Minibinder design against a clostridial YmaF family protein

This site on the YmaF family protein from Clostridia poses the problem of binding a surface made mostly of loops. Prolines and other nonpolar side chains lie among histidines, charged groups and exposed backbone, so a partner has to cover the greasy patches without cutting the polar groups off from hydrogen bonds.

Target sequence: MPPPQPHHPHVYPDEQARLHVHDNTGKTSCEQGHSHMHPGVTGPPIPHGQSHIHELRGLTTFDFRHHHYYCAHTGPAVMLTCGNHTHFASFRTSFNFGHDHQIEGYVQVTPAETIDPPKYPPKHPPKPYDK

Starting design, an 87-residue minibinder: GREARILVRKFIAKVRLVSSEKEFEKVLKKFVKKAENVPSKDVADELEYQLMNAEENGFSSLTYNRLLMAYVYMRRKYYYDIIRELQ

Structure prediction before any mutation:
């Protein structure tokens, strides 16, 4: 077991790797005069050096008669106070309808602890952006 | 598998016919309950397949986005099932 680092939280990757996911709902970049929502959740932690990463897999909302999909990974954990953490992600969606979009930002902050799954999906889907 | 395909296709058929948010909530609640007895990965994968083919399936934006929310729920449930098994 390596010694603790003086300026780092004491959250170890193996515990993080077993216990959580992150919500990653957001908006894509604006391309060709529009953007999409991407409701989503990461996969479980994947060990990565002394840290962990997550898979980001999903689809955008259907707007302007098309949609996009994505499959990517976050960067390593960014440790925050009180045992919380996040991850940065930056990637392109699939190329559909003559373009793609950037998805970029931090996933929702979550504790390392196991979270009970929600009993039901959200009642209100994202609003469509078509005309 | 076959069980997930039947469940998802019946759900989609009902969602296409929904005329209000109250009706959608009922359809969704019933789907979630039935999905408890079907592997979550299979249900999520079938929803993903149907959404990937949204143009061929003729989904309106509202129908698609409702199905997308159900997909996210089932994918999250699958991931939680994995986490629970690892503990």
């Amino acid at each position: 077991m390596p010694p603790p680092q003086p300026h780092h939280p004491h959250v170890y990757p193996d515990e993080q790797a077993r216990l959580h996911v992150h919500d990653n709902t957001g908006k894509t970049s604006c391309e060709q005069g529009h953007s999409h929502m991407h409701p989503g959740v990461t996969g479980p932690p994947i060990p990565h050096g002394q840290s962990h990463i997550h898979e980001l897999r999903g689809l955008t909302t259907f707007d302007f008669r098309h949609h996009h999909y994505y499959c990517a990974h976050t960067g390593p954990a960014v440790m925050l106070t009180c045992g919380n953490h996040t991850h940065f992600a930056s990637f392109r969606t699939s190329f559909n309808f003559g373009h793609d979009h950037q998805i970029e930002g931090y996933v929702q902050v979550t504790p390392a602890e196991t979270i009970d799954p929600p009993k039901y999906p959200p009642k209100h889907p994202p609003k469509p952006y078509d005309k | 598998g076959r069980e997930a395909r039947i469940l998802v296709r019946k759900f989609i058929a009902k969602v296409r016919l929904v005329s209000s948010e109250k009706e959608f909530e009922k359809v969704l609640k019933k789907f979630v309950k039935k999905a408890e007895n079907v592997p979550s990965k299979d249900v999520a994968d079938e929803l993903e397949y149907q959404l990937m083919n949204a143009e061929e399936n003729g989904f309106s934006s509202l129908t698609y986005n409702r199905l997308l929310m159900a997909y996210v729920y089932m994918r999250r449930k699958y991931y939680y099932d994995i986490i629970r098994e690892l503990q």

All structures and binding effects described here were predicted by computation, and none is an experimental result.

In the starting model, binder helix 4 ran along the site, from target Phe62 past Pro39 and Val41 to Leu19. Helix 3 lay against the target strands carrying Arg57, Leu59 and Tyr69, and helix 2 met the target's proline- and lysine-rich C-terminal tail. Each round made an edit to the template, meaning the best design so far, and was compared with it.

Round 1. Tyr73Ile, in helix 4, weakened predicted binding and was not kept. The tyrosine had rested against target Lys119, Tyr120 and Pro121 and formed a hydrogen bond to the Lys119 backbone. Isoleucine made no lasting contact, and binder Glu25 also came away from target Lys123. A short, branched side chain without a hydroxyl probably could neither reach the tail nor hold its backbone.

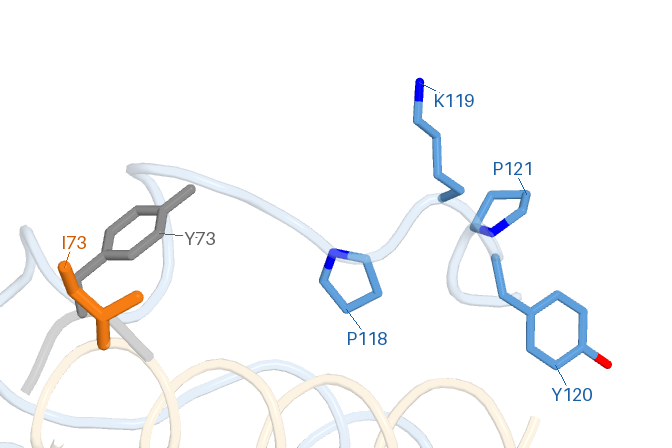
Tyr73Ile, with the old side chain in gray, the new one in orange, and target Pro118, Lys119, Tyr120 and Pro121 in blue. These views use one predicted model apiece and draw its polar contacts as dashes; some don't hold up in repeat predictions, and the text doesn't count them.

Round 2. Glu23Lys, in helix 2, gave a large predicted gain and became the template. Neither residue touched the target consistently. Nearby, binder Phe24 replaced Glu25 against target Lys123, and binder Met69 gained contact with target His124. Reversing the charge may have changed how helix 2 settled beside the tail, but the contacts did not clearly explain a gain of this size.

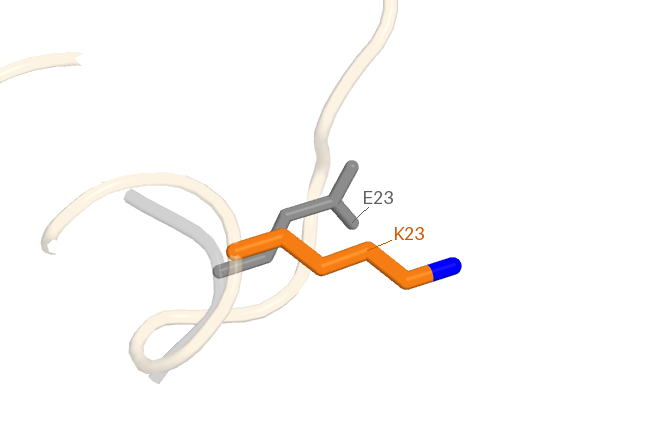
Glu23Lys, with no target residue close enough to be drawn.

Round 3. With Tyr79Val, in helix 4, the modelled interaction got weaker, so the tyrosine stayed. Its ring had lain along target Val41, Thr42, Gly43 and Pro44. Valine kept Gly43 and Pro44 and picked up target Val21, but gave up Val41 and Thr42. A new salt bridge between binder Arg75 and target Glu55 apparently did not compensate, which suggested that this loop was better covered by a broad, flat ring.

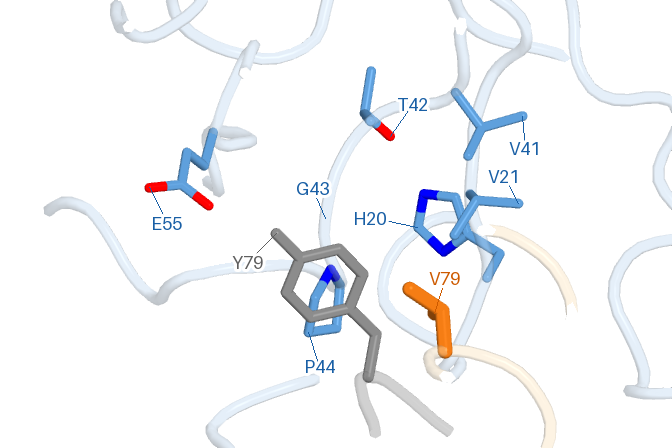
Tyr79Val beside target Val21 and the loop from Val41 to Pro44.

Round 4. Leu68Tyr, in helix 4, produced a large predicted loss and was discarded. Leucine had sat among target Pro39, Leu59 and Thr61, near the middle of the interface. The tyrosine variant could not be placed reliably on the target, leaving no new contacts to interpret. One plausible reason was that the larger ring and its hydroxyl did not fit a snug, mostly nonpolar space.

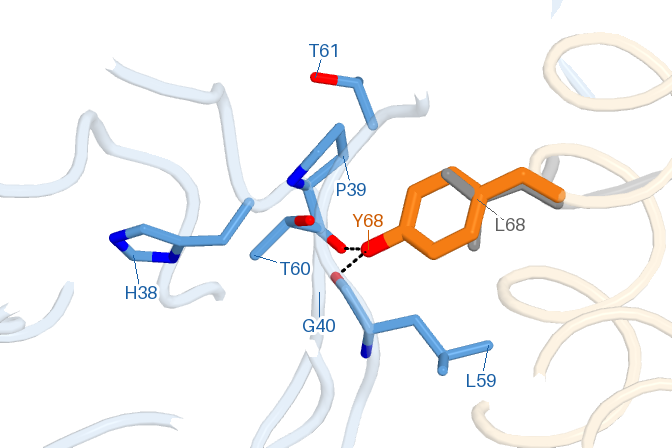
Leu68Tyr among target His38, Pro39, Gly40, Leu59, Thr60 and Thr61.

Round 5. Leu68Thr made predicted binding much weaker, and the template was unchanged. Again the bound arrangement was too uncertain to read. Threonine is smaller and more polar than leucine and less suited to a helix, so it may have left the space among target Pro39, Leu59 and Thr61 poorly filled. Losses with both a larger and a smaller residue pointed to a need for leucine's shape and nonpolar character.

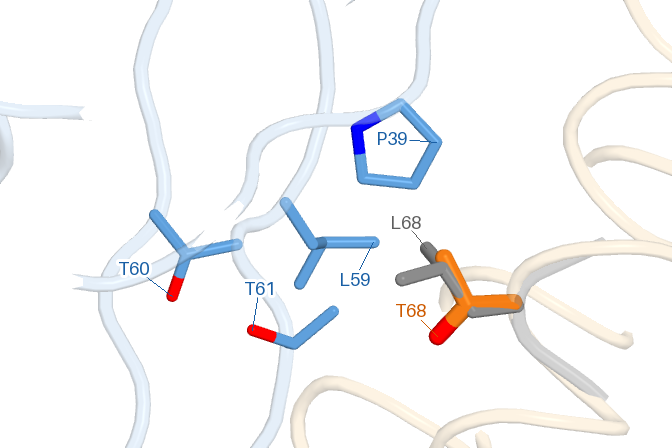
Leu68Thr with target Pro39, Leu59, Thr60 and Thr61.

Round 6. Leu28Phe, in helix 2, was computed to be unfavorable and was dropped. Leucine had touched target Pro121, whereas phenylalanine found no stable partner. Neighboring contacts with the tail also disappeared: binder Glu21 lost its hydrogen bond to target His124, binder Met69 left the same histidine, and binder Phe24 left target Lys123. The bulkier ring probably disturbed the fit between helix and tail.

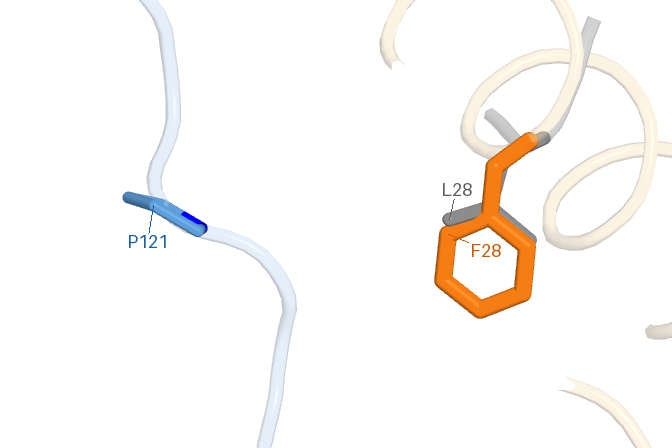
Leu28Phe and target Pro121.

Round 7. Leu86Asn, at the end of helix 4, strengthened the modelled interaction and joined Glu23Lys in the template. Neither leucine nor asparagine had a persistent contact with the target, although binder Glu55, in helix 3, gained a hydrogen bond to target His67. A polar residue may suit a helix end better than an unpaired leucine, but no direct contact accounted for the improvement.

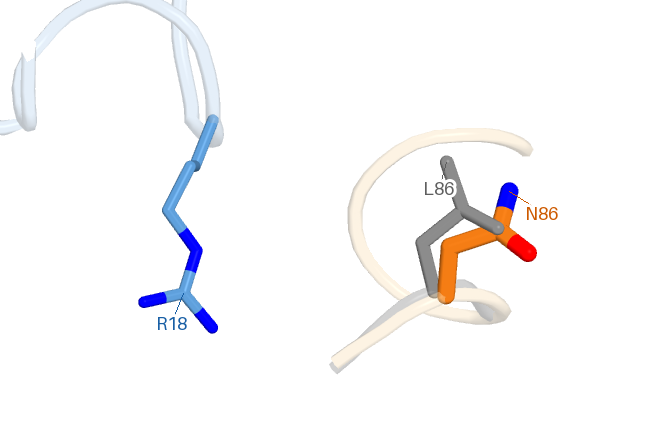
Leu86Asn and target Arg18.

Round 8. Tyr80Ile, in helix 4, was computed to be strongly unfavorable and was set aside. Tyrosine had contacted target Val21 and Pro117 while hydrogen bonding to the backbone of target Ile115. Isoleucine only leaned on Ile115. Farther away, binder Glu21 lost its salt bridge to target Lys123 and its contacts with target His124. The tyrosine seemed to bridge separate target loops in a way that a shorter aliphatic residue could not.

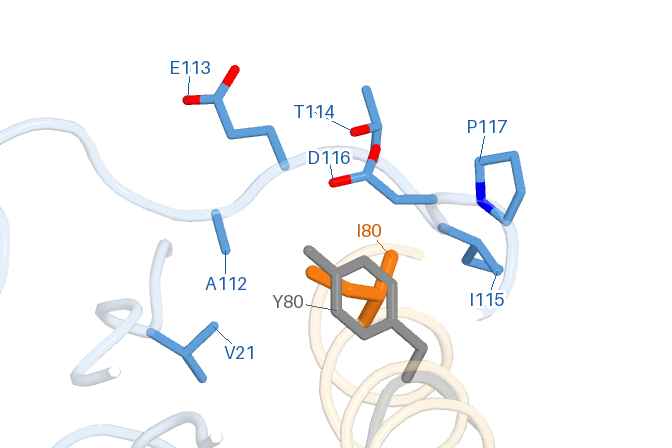
Tyr80Ile with target Val21 and the stretch from Ala112 to Pro117.

Round 9. Ile82Asp, late in helix 4, led to a predicted loss, and isoleucine was retained. It had rested on target Pro44, which aspartate did not engage, and binder Ile83 also lost touch with target His20. A proline ring offers nonpolar surface and no hydrogen-bond donor, so it was probably a poor partner for a carboxylate.

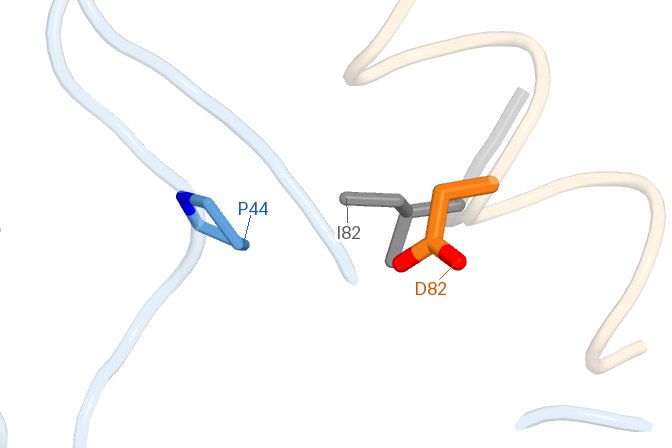
Ile82Asp and target Pro44.

Round 10. After Leu51Glu, in helix 3, the modelled interaction got much weaker, and the edit was rejected. Both side chains lay against target Leu59. Elsewhere, binder Ser61 gained contact with target Phe62, and binder Asn86 replaced Gln87 at target Leu19. Since the local contact survived, the likely cost was chemical: a carboxylate pressed against leucine gives up water and receives no polar partner in return.

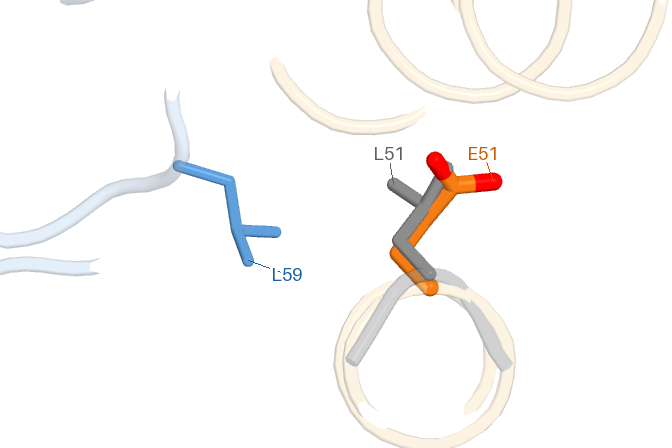
Leu51Glu and target Leu59.

Round 11. Tyr64Phe, in helix 4, left predicted binding about the same, and the template kept its tyrosine. Phenylalanine preserved the ring contacts with target Thr61, Phe62 and His67, but lacked the hydrogen bonds to His67 and the target Thr60 backbone. Binder Met52 gained contact with target Leu59, while binder Gln87 left target Leu19. The hydroxyl appeared to add little overall, perhaps because its bonds to the target merely replaced bonds to water.

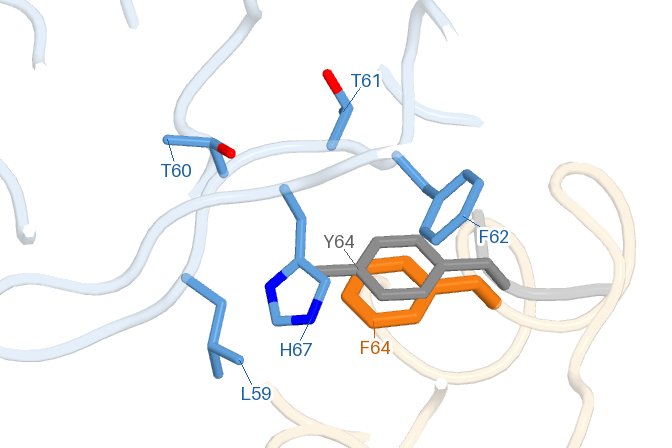
Tyr64Phe among target Leu59, Thr60, Thr61, Phe62 and His67.

Round 12. Asn65Tyr, in helix 4, resulted in weaker predicted binding and was not carried forward. Asparagine had touched target Thr61 and Pro125. Tyrosine left Thr61, lay along target His124, Pro125 and Pro126, and hydrogen bonded to the His124 backbone. Binder Glu25 took over the salt bridge to target Lys123 from binder Glu21, and binder Tyr80 reached target Thr114. However, binder Glu21 and Glu55 lost their respective hydrogen bonds to target His124 and His67. The new contacts seemed to be worth less than those they displaced.

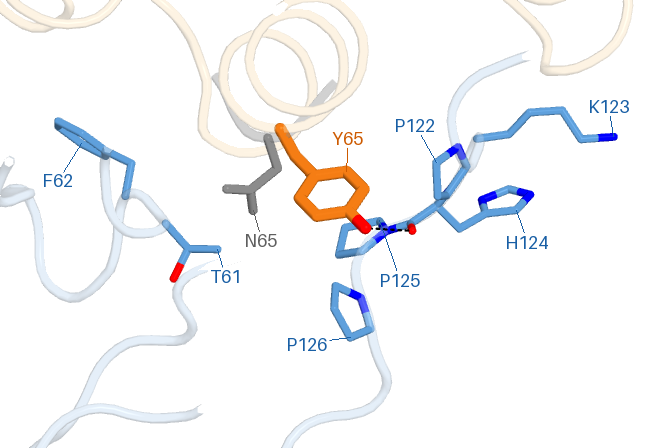
Asn65Tyr with target Thr61, Phe62 and the stretch from Pro122 to Pro126.

Round 13. Tyr80Thr brought a large predicted loss, leaving the template as it was. Threonine only grazed target Pro117, and both the contact with target Val21 and the hydrogen bond to the Ile115 backbone were gone. Binder Glu25 gained contact with target Lys123. Together with round 8, this suggested that a short, branched residue, whether polar or nonpolar, lacked the reach needed here. Neither edit separated the value of tyrosine's ring from that of its hydroxyl.

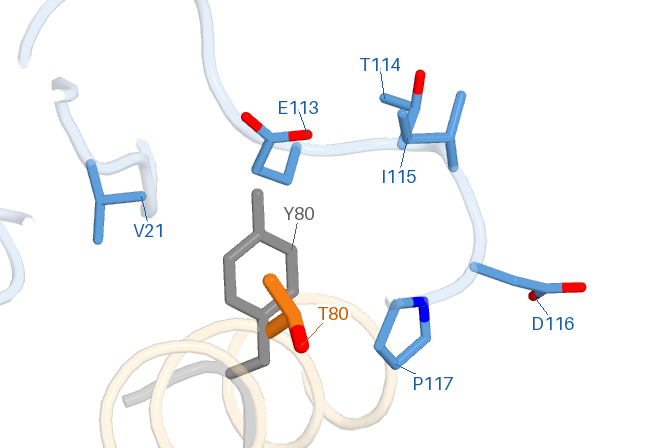
Tyr80Thr with target Val21 and the stretch from Glu113 to Pro117.

Round 14. Arg76Asp, in helix 4, greatly weakened the modelled interaction and was discarded. Both residues contacted target Val41, but the surroundings shifted. Binder Ser61 replaced Ala54 against target Phe62, binder Tyr71 met target Gly58, and binder Arg75 hydrogen bonded to the target Pro39 backbone. Binder Glu21 lost its salt bridge to target Lys123 and its packing against His124. Arginine had paired with target Asp23 in the starting model, though not in this template, so aspartate may have brought negative charge into an already acidic neighborhood.

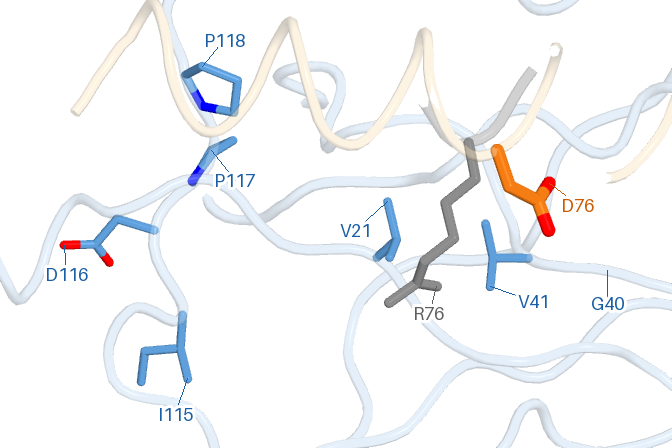
Arg76Asp with target Val21, Gly40, Val41 and the stretch from Ile115 to Pro118.

Round 15. Leu62Thr, near the start of helix 4, was computed to be unfavorable and was not kept. Leucine had only brushed target His124, and threonine had no regular contact. Binder Glu21 lost its salt bridge to target Lys123, binder Ser61 met target Phe62, and binder Asn86 replaced Gln87 at target Leu19. These shifts gave no clear explanation, although threonine's lower helix propensity may have contributed.

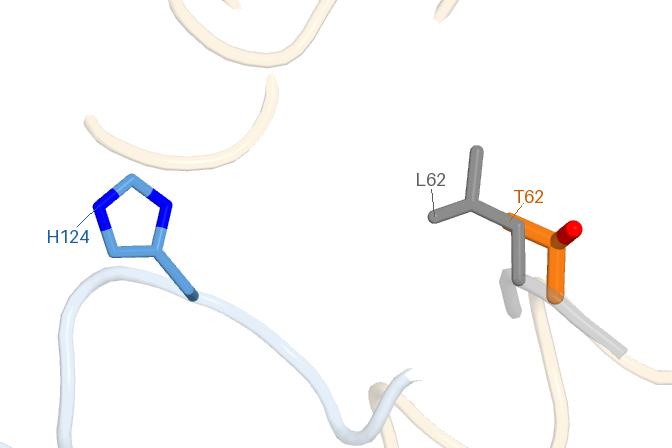
Leu62Thr and target His124.

Round 16. With Glu55Tyr, in helix 3, predicted binding was essentially unchanged, and glutamate stayed in the template. It had touched target Phe62 and hydrogen bonded to target His67, whereas tyrosine held neither. Binder Met52 and Tyr80 gained contacts with target Leu59 and Thr114 respectively, and binder Asn86 again replaced Gln87 at target Leu19. The glutamate's contacts seemed dispensable or readily offset, a reason not to credit the gain in round 7 to its hydrogen bond alone.

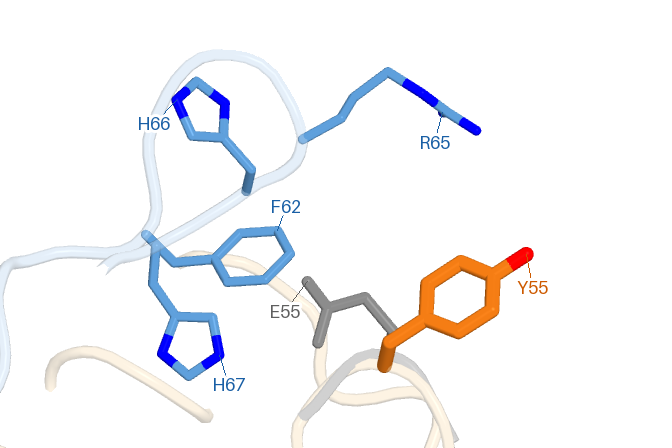
Glu55Tyr with target Phe62, Arg65, His66 and His67.

Round 17. Leu51Ile gave a predicted loss and was not adopted. Isoleucine kept the contact with target Leu59, and binder Met52 also reached that residue, so the contacts alone did not explain the result. Branching next to the backbone may have fitted the helix or the surface less well. The loss was smaller than with glutamate, consistent with nonpolar character mattering most here and shape also counting.

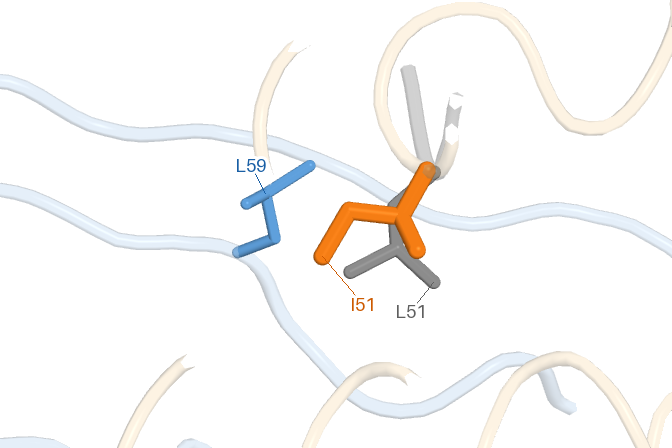
Leu51Ile and target Leu59.

The best design overall was Glu23Lys/Leu86Asn. Its predicted binding was much stronger than that of the starting design, and its interface was modelled with confidence.

Final sequence: GREARILVRKFIAKVRLVSSEKKFEKVLKKFVKKAENVPSKDVADELEYQLMNAEENGFSSLTYNRLLMAYVYMRRKYYYDIIRENQ

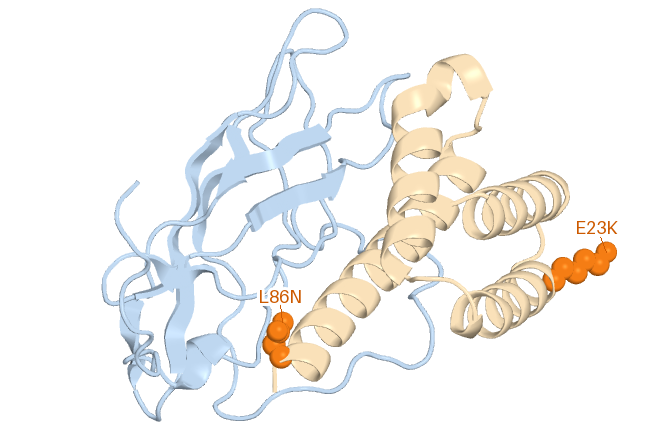
The whole final complex, with the target in pale blue, the binder in pale orange, and the side chains changed by Glu23Lys/Leu86Asn as orange spheres.

The predictions favored a binder that covered this target's nonpolar patches with closely fitted side chains. At the center, that meant leucine at binder positions 68 and 51, both against target Leu59. Along the loops it meant tyrosine at binder positions 73, 79 and 80, where the rings met prolines and Tyr73 and Tyr80 also hydrogen bonded to target backbone. Binder Leu28 and Ile82 supplied aliphatic cover for target Pro121 and Pro44, and arginine was strongly preferred to aspartate at binder position 76. Binder position 64 accepted tyrosine or phenylalanine, and position 55 glutamate or tyrosine. The predicted gains came from binder Lys23 and Asn86, outside the direct contact surface. The models argued against shortening the tyrosines at 73, 79 and 80, placing acids against nonpolar patches, adding aromatic bulk at binder positions 28, 65 or 68, and exchanging leucine for a beta-branched residue at 51, 62 or 68.